Target: phage tail protein

Target sequence: MTYPAAEKTEVKLDYPVTVGSQTIEVLALRRPKVRDQLIANKQNKIDADKEVHLMALLAEVDPAVIQELDMDDYTEVQKVIVGFRQKRLASGTSSEG

Starting minibinder sequence: SLRRRLRRLKPKAASAYNKAFRIFLNLDSPAAEAVLAEVEKEIAALEVEVPREAAEAPPDDKIIARIISFYEDSKELRDSLREALRRR

Backbone model:
């Protein structure tokens, strides 16, 4: 890869999560690879657990961090993942605001 | 009180998005159409509740702003999923 690595997309948590002695205030998600989805799907039978596992892989945190998120923050993480897959990143020149 | 109602409404709005996201990650699921129907019902309820609470909330209230954002994003994702499932 000759390009700079794509920057991670940050989600500032409205409700920081404490796991052990560490408090997490920001999740930084990298773009998903096929491997990430395969791992999450193989290791989990329930859809909700697949989501949590995928998020943990992308944010490089323990799944417990994702499990402890406030639902507002969890939904913001979901929106980041949708944004990676939506055509908005590759869209034309429509009014982007 | 308004704050109590907003605290209850916010997870409802997030739930609609959460369910839509589940379909987004798993379009091949045989349950996808049933879950989409649940999302439609939740959005329909929000269509009534969100404007009602927004009319009472101060215009710059952060909780109602987040509720509106979840509601609008749920509709956009729902529309994308409806198209994706029909094209399968």
């Amino acid at each position: 890869m000759t390009y700079p690595a794509a920057e991670k997309t940050e989600v500032k948590l409205d409700y920081p999560v404490t796991v052990g002695s560490q408090t997490i205030e920001v999740l930084a998600l990298r773009r998903p690879k096929v491997r990430d989805q395969l791992i999450a799907n193989k290791q989990n039978k329930i859809d909700a657990d697949k989501e949590v596992h995928l998020m943990a892989l992308l944010a490089e945190v323990d799944p417990a961090v994702i499990q402890e998120l406030d639902m507002d923050d969890y939904t913001e993480v979901q929106k980041v993942i949708v944004g990676f897959r939506q055509k908005r990143l590759a869209s034309g020149t429509s009014s982007e605001g | 009180s308004l704050r109590r109602r907003l605290r209850r409404l916010k997870p409802k709005a997030a739930s609609a998005y959460n369910k839509a996201f589940r379909i987004f990650l798993n379009l091949d699921s045989p349950a996808a159409e049933a879950v989409l129907a649940e999302v439609e019902k939740e959005i329909a309820a929000l269509e009534v509740e969100v404007p009602r609470e927004a009319a009472e909330a101060p215009p710059d209230d952060k909780i109602i702003a987040r509720i509106i954002s979840f509601y609008e994003d749920s509709k956009e994702l729902r529309d994308s999923l409806r198209e994706a499932l029909r094209r399968r």

All structures here are computed, and every effect on binding comes from a calculated interface score rather than from an experiment.

## Mutant 1: F24L

Problem: What does F24L, in helix 1 of the starting binder, do to predicted binding?

Solution: It is predicted to be deleterious, so the starting design remains the parent. F24 rests against target V82 and R85, whereas the mutant cannot be placed reliably. Leucine probably covers less of that surface than the flat ring does.

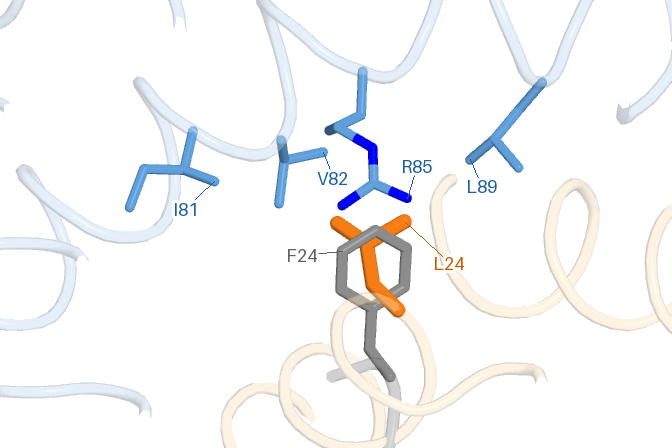
F24L with target I81, V82, R85 and L89, showing the old side chain in gray, the new one in orange and target residues in blue. Each close-up shows one of several predicted models, with close polar atoms joined by dashes; the text goes by what most predictions agree on, which may be fewer bonds.

## Mutant 2: L25H

Problem: How does L25H, also in helix 1, compare with the parent?

Solution: It ranks far lower and is dropped. L25 lies against target E51 and L54; with histidine, the model finds no convincing binding mode. A polar ring is presumably a poor partner for these residues' nonpolar carbons.

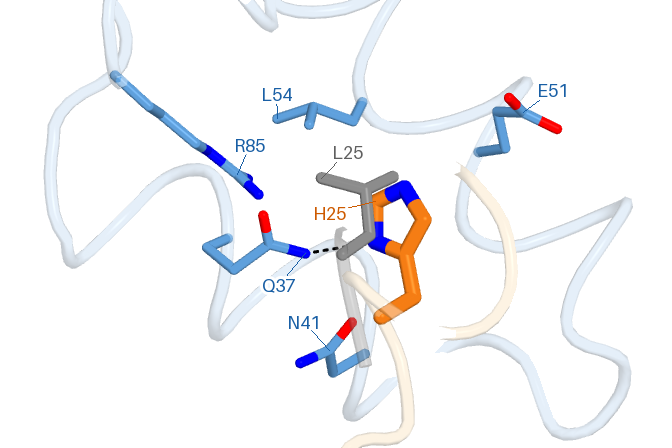
L25H with target Q37, N41, E51, L54 and R85.

## Mutant 3: I64M

Problem: I64M puts a flexible, unbranched side chain in binder helix 3. What follows?

Solution: The predicted effect is positive, and this mutant becomes the parent. Neither residue touches the target consistently, so contacts do not explain the gain.

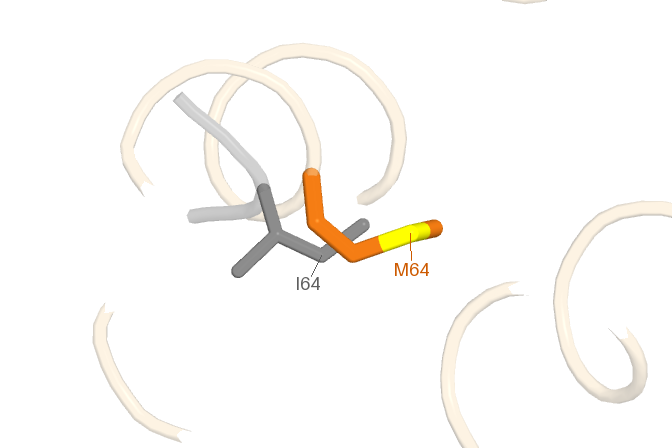
I64M, with no target residue near enough to draw.

## Mutant 4: Y17F

Problem: Y17F removes a hydroxyl from binder helix 1. How does it rank?

Solution: Far lower, and the parent keeps tyrosine. Y17 sits against target T75, Q78 and K79, while the mutant's placement is uncertain. The hydroxyl may suit these polar neighbours, although no hydrogen bond from Y17 is identified.

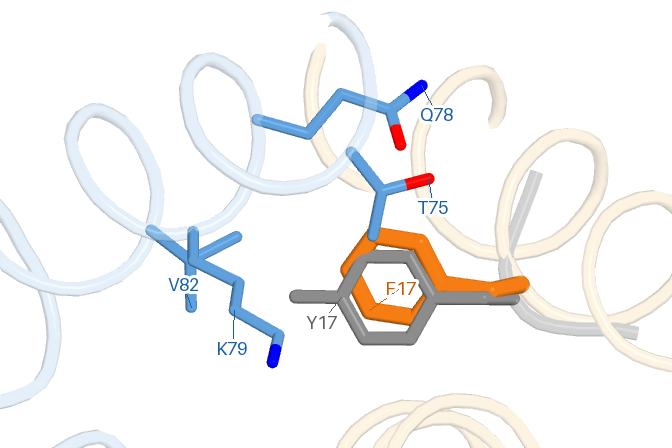
Y17F beside target T75, Q78, K79 and V82.

## Mutant 5: Y17Q

Problem: What happens when Y17Q puts an amide at the same position?

Solution: Predicted affinity is much lower, so Y17 stays. Its packing with target T75, Q78 and K79 gives way to a poorly defined complex. Taken with Y17F, this suggests that neither a ring nor a polar tip suffices alone.

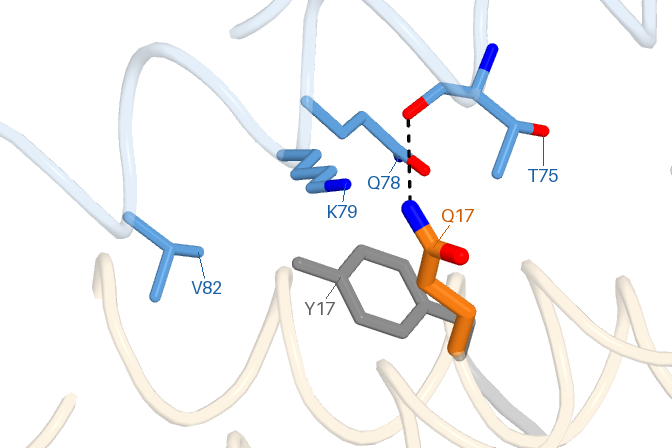
Y17Q beside target T75, Q78, K79 and V82.

## Mutant 6: L25V

Problem: L25V shortens a hydrophobic side chain in binder helix 1. What is the predicted effect?

Solution: It is strongly negative, and the parent stands. In this parent, L25 touches target E51 and L54 and makes a backbone hydrogen bond to target Q37; valine yields no dependable arrangement. Since histidine also fares badly, leucine's reach and shape seem to matter along with its hydrophobicity.

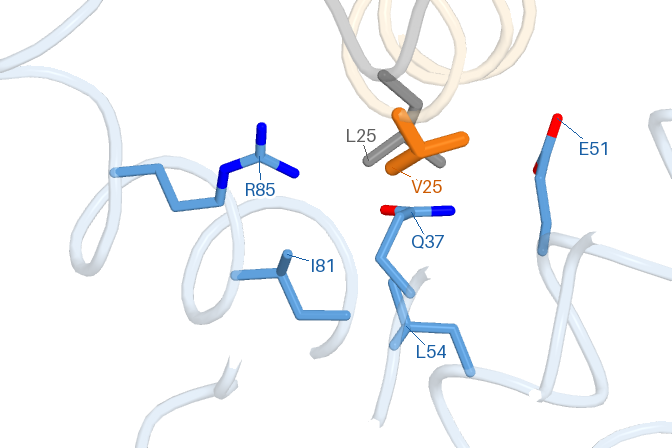
L25V with target Q37, E51, L54, I81 and R85.

## Mutant 7: E56A

Problem: How does the binder fare when E56A removes a charge from helix 2?

Solution: It is inferior by the score, so E56 is retained. Neither side chain has a persistent partner on the target, leaving the loss unexplained by contacts.

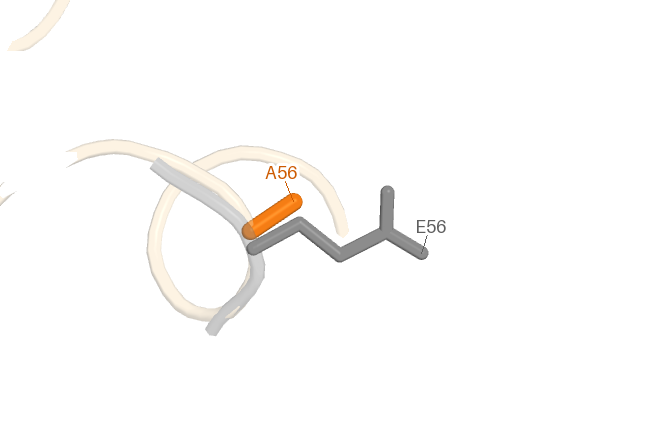
E56A, with no target residue within drawing range.

## Mutant 8: K10A

Problem: K10A trims a lysine in binder helix 1 to a methyl group. What results?

Solution: The mutation is predicted to be highly deleterious and is discarded. K10 leans on target D72 and forms a salt bridge with it. Alanine cannot pair with a carboxylate, which may be why the mutant has no trustworthy docking position.

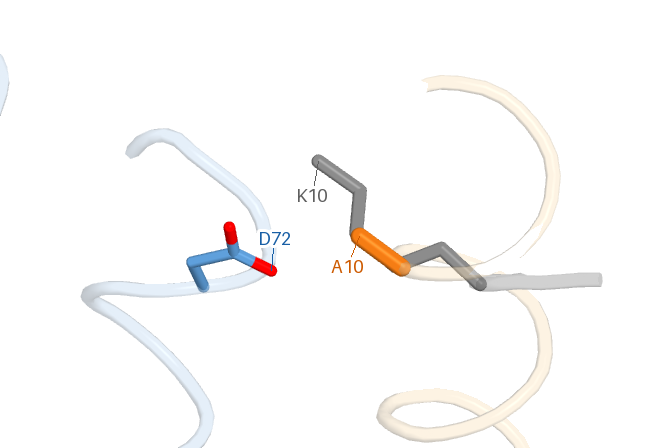
K10A next to target D72.

## Mutant 9: E42M

Problem: E42M exchanges an acid for a nonpolar residue in binder helix 2. How does it compare?

Solution: It ranks far higher and joins I64M in the parent. Neither residue engages the target steadily, and elsewhere binder R66 stops packing against target D72. These contacts do not account for the gain; an effect on the binder's own fold is one possibility.

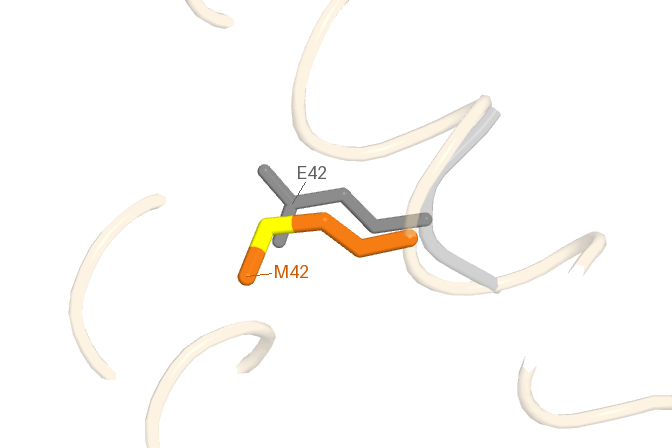
E42M, with no target residue close enough to show.

## Mutant 10: F21Q

Problem: What does F21Q, in binder helix 1, do to predicted affinity?

Solution: It lowers it sharply, and the parent is unchanged. F21 nestles among target E51, Q78, I81 and V82, but the mutant complex is unresolved. Glutamine likely makes a poor match for the hydrophobic pair I81 and V82.

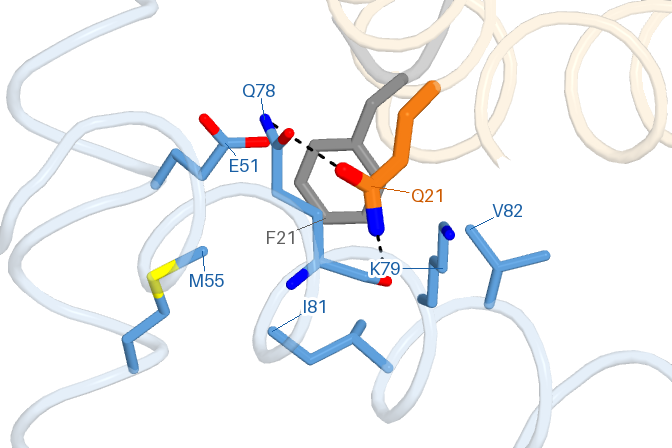
F21Q among target E51, M55, Q78, K79, I81 and V82.

## Mutant 11: K10T

Problem: K10T places a small polar residue in binder helix 1. Where does it rank?

Solution: Far below the parent, which keeps K10. Lysine's packing and salt bridge with target D72 are replaced by no reliable geometry. Threonine, like alanine, seems to lack the necessary length and charge.

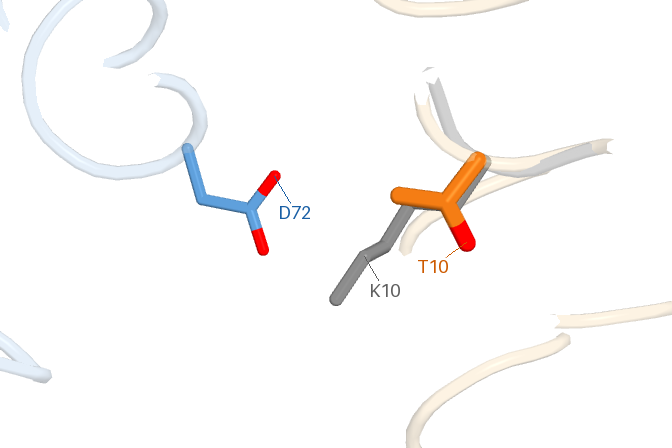
K10T laid onto the parent's pose, with target D72.

## Mutant 12: K10H

Problem: And how does K10H, with an imidazole ring at that position, fare?

Solution: It is greatly inferior by the score and is set aside. The model cannot settle on a complex. Histidine is shorter than lysine and mostly uncharged at neutral pH, so all three replacements point to the importance of the salt bridge with target D72.

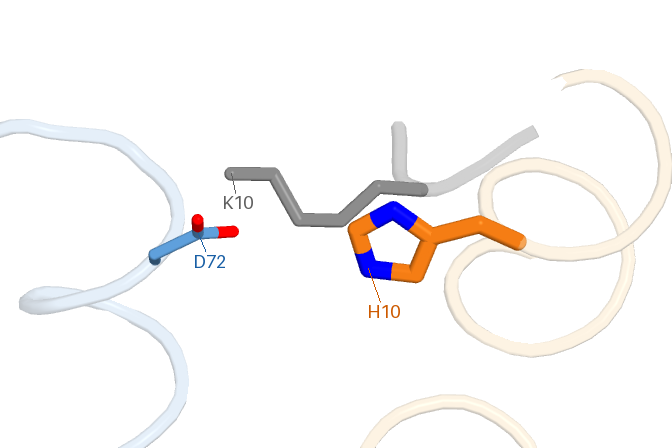
K10H next to target D72.

## Mutant 13: Y17T

Problem: Y17T offers a hydroxyl on a smaller side chain in binder helix 1. What is expected?

Solution: The predicted effect is strongly negative, and Y17 remains. Tyrosine spans target T75, Q78 and K79, whereas this mutant has no clear placement. The three substitutions together suggest a need for both the ring and its hydroxyl.

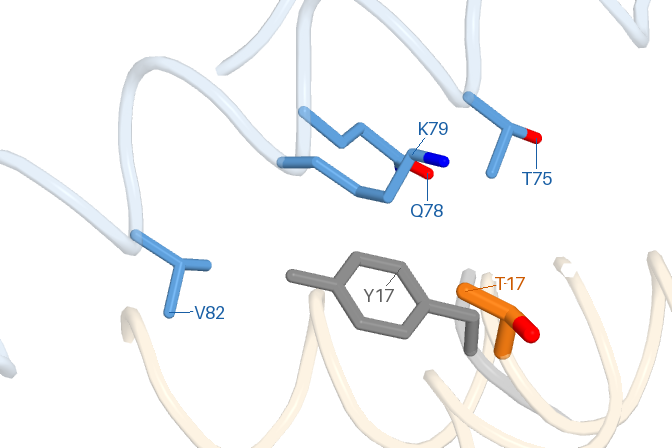
Y17T beside target T75, Q78, K79 and V82.

## Mutant 14: F21M

Problem: F21M swaps a ring in binder helix 1 for a flexible nonpolar chain. How does it rank?

Solution: Much lower, so the parent holds. F21 contacts target E51, Q78, I81 and V82; methionine gives no credible bound structure. With glutamine also disfavored, the site appears to prefer a broad, rigid ring.

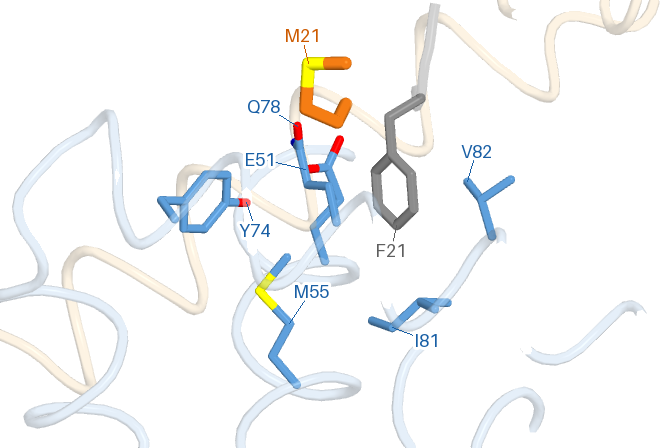
F21M laid onto the parent's pose, with target E51, M55, Y74, Q78, I81 and V82.

## Mutant 15: F70N

Problem: F70N turns an aromatic residue in binder helix 3 into a small amide. What follows?

Solution: The mutation is predicted to be beneficial and is carried forward. F70 lies against target D72 and T75, while N70 hydrogen-bonds to target K79. Binder L25 also regains its backbone hydrogen bond to target Q37, and binder R66 its packing against target D72. An amide plausibly suits this charged, polar patch better than a phenyl ring.

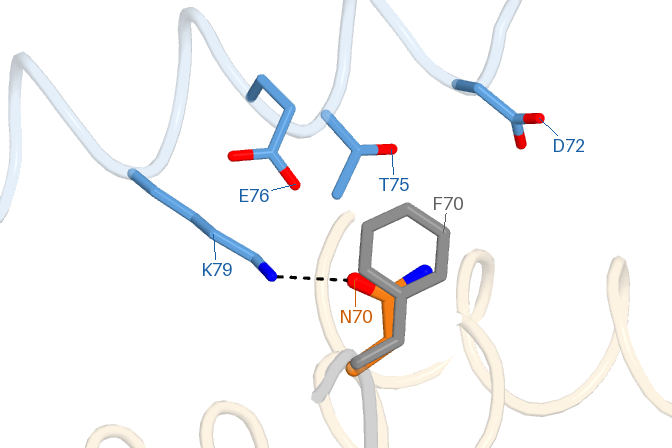
F70N with target D72, T75, E76 and K79.

## Mutant 16: F24I

Problem: How does F24I, in binder helix 1, compare with this parent?

Solution: It ranks lower and is not kept. F24 touches target I81, V82 and R85; I24 loses I81 but adds a backbone hydrogen bond to R85. Binder F21 gains contact with target M55, and binder R22 a salt bridge to target E51, while binder L25 loses target Q37 and L54. As with leucine, reduced coverage by a smaller side chain may be the cost.

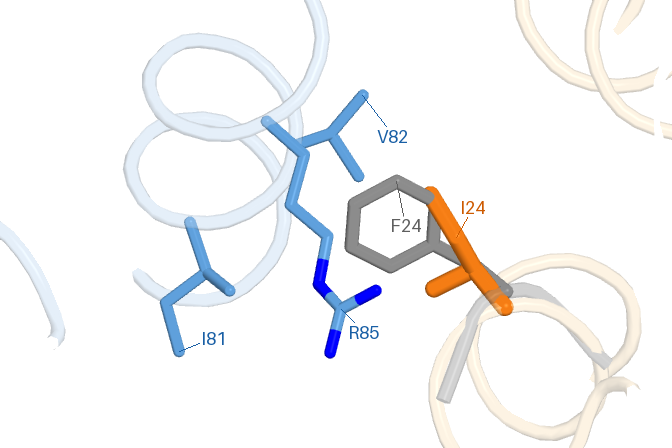
F24I with target I81, V82 and R85.

## Mutant 17: L77V

Problem: L77V removes one carbon from a side chain in binder helix 3. What results?

Solution: Predicted affinity is far lower, and L77 stays. Leucine rests on target V82, which valine only grazes. Binder N18 loses its hydrogen bonds to target T75 and Q78, and binder L25 its backbone bond to target Q37, though binder R22 gains a salt bridge to target E51. The shorter side chain may alter how the whole binder sits.

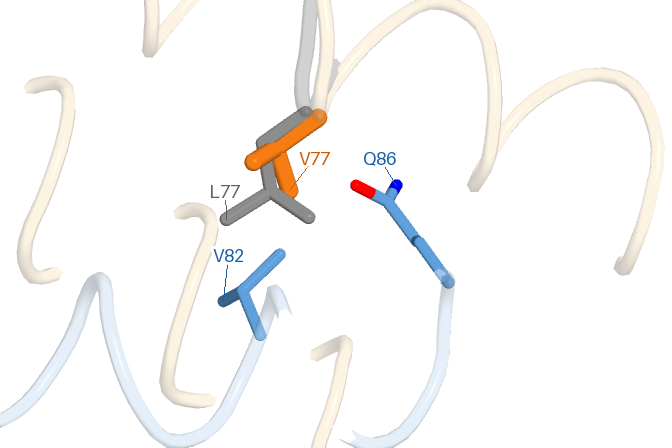
L77V with target V82 and Q86.

## What the predictions favor

The best design is I64M/E42M/F70N, which ranks far higher than the start and has a confidently predicted interface.

Final sequence: SLRRRLRRLKPKAASAYNKAFRIFLNLDSPAAEAVLAEVEKMIAALEVEVPREAAEAPPDDKIMARIISNYEDSKELRDSLREALRRR

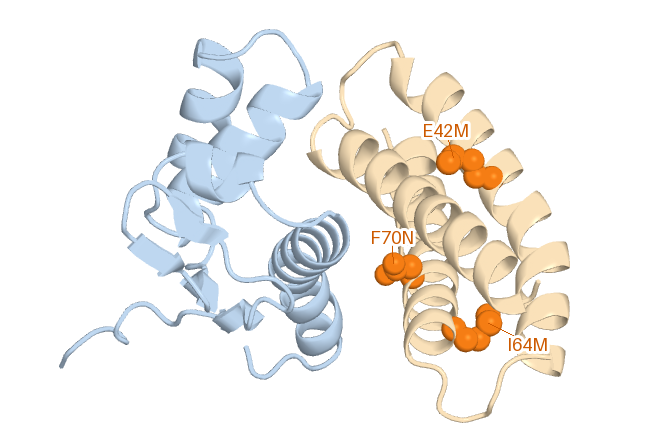
The final complex, with the target in pale blue, the binder in pale orange and side chains that differ from the start as orange spheres.

The predictions favor a nonpolar centre on the binder: aromatic F21 and F24 over target I81 and V82, and leucines at 25 and 77 reaching target L54 and V82, respectively. Around it, they favor lysine at 10 for target D72, tyrosine at 17 against target T75, Q78 and K79, and asparagine over phenylalanine at 70, near target K79. Binder N18, R66, S69 and D73 add modelled hydrogen bonds or salt bridges, though no mutant tests them. Methionines at binder positions 42 and 64 are preferred without steady target contact.

By these predictions, the changes to avoid in the binder are removing the charge at 10, losing the ring or hydroxyl at 17, replacing the rings at 21 or 24, shortening L25 or L77, and putting a polar ring at 25. Alanine at 56 is also disfavored, for reasons the contacts do not reveal.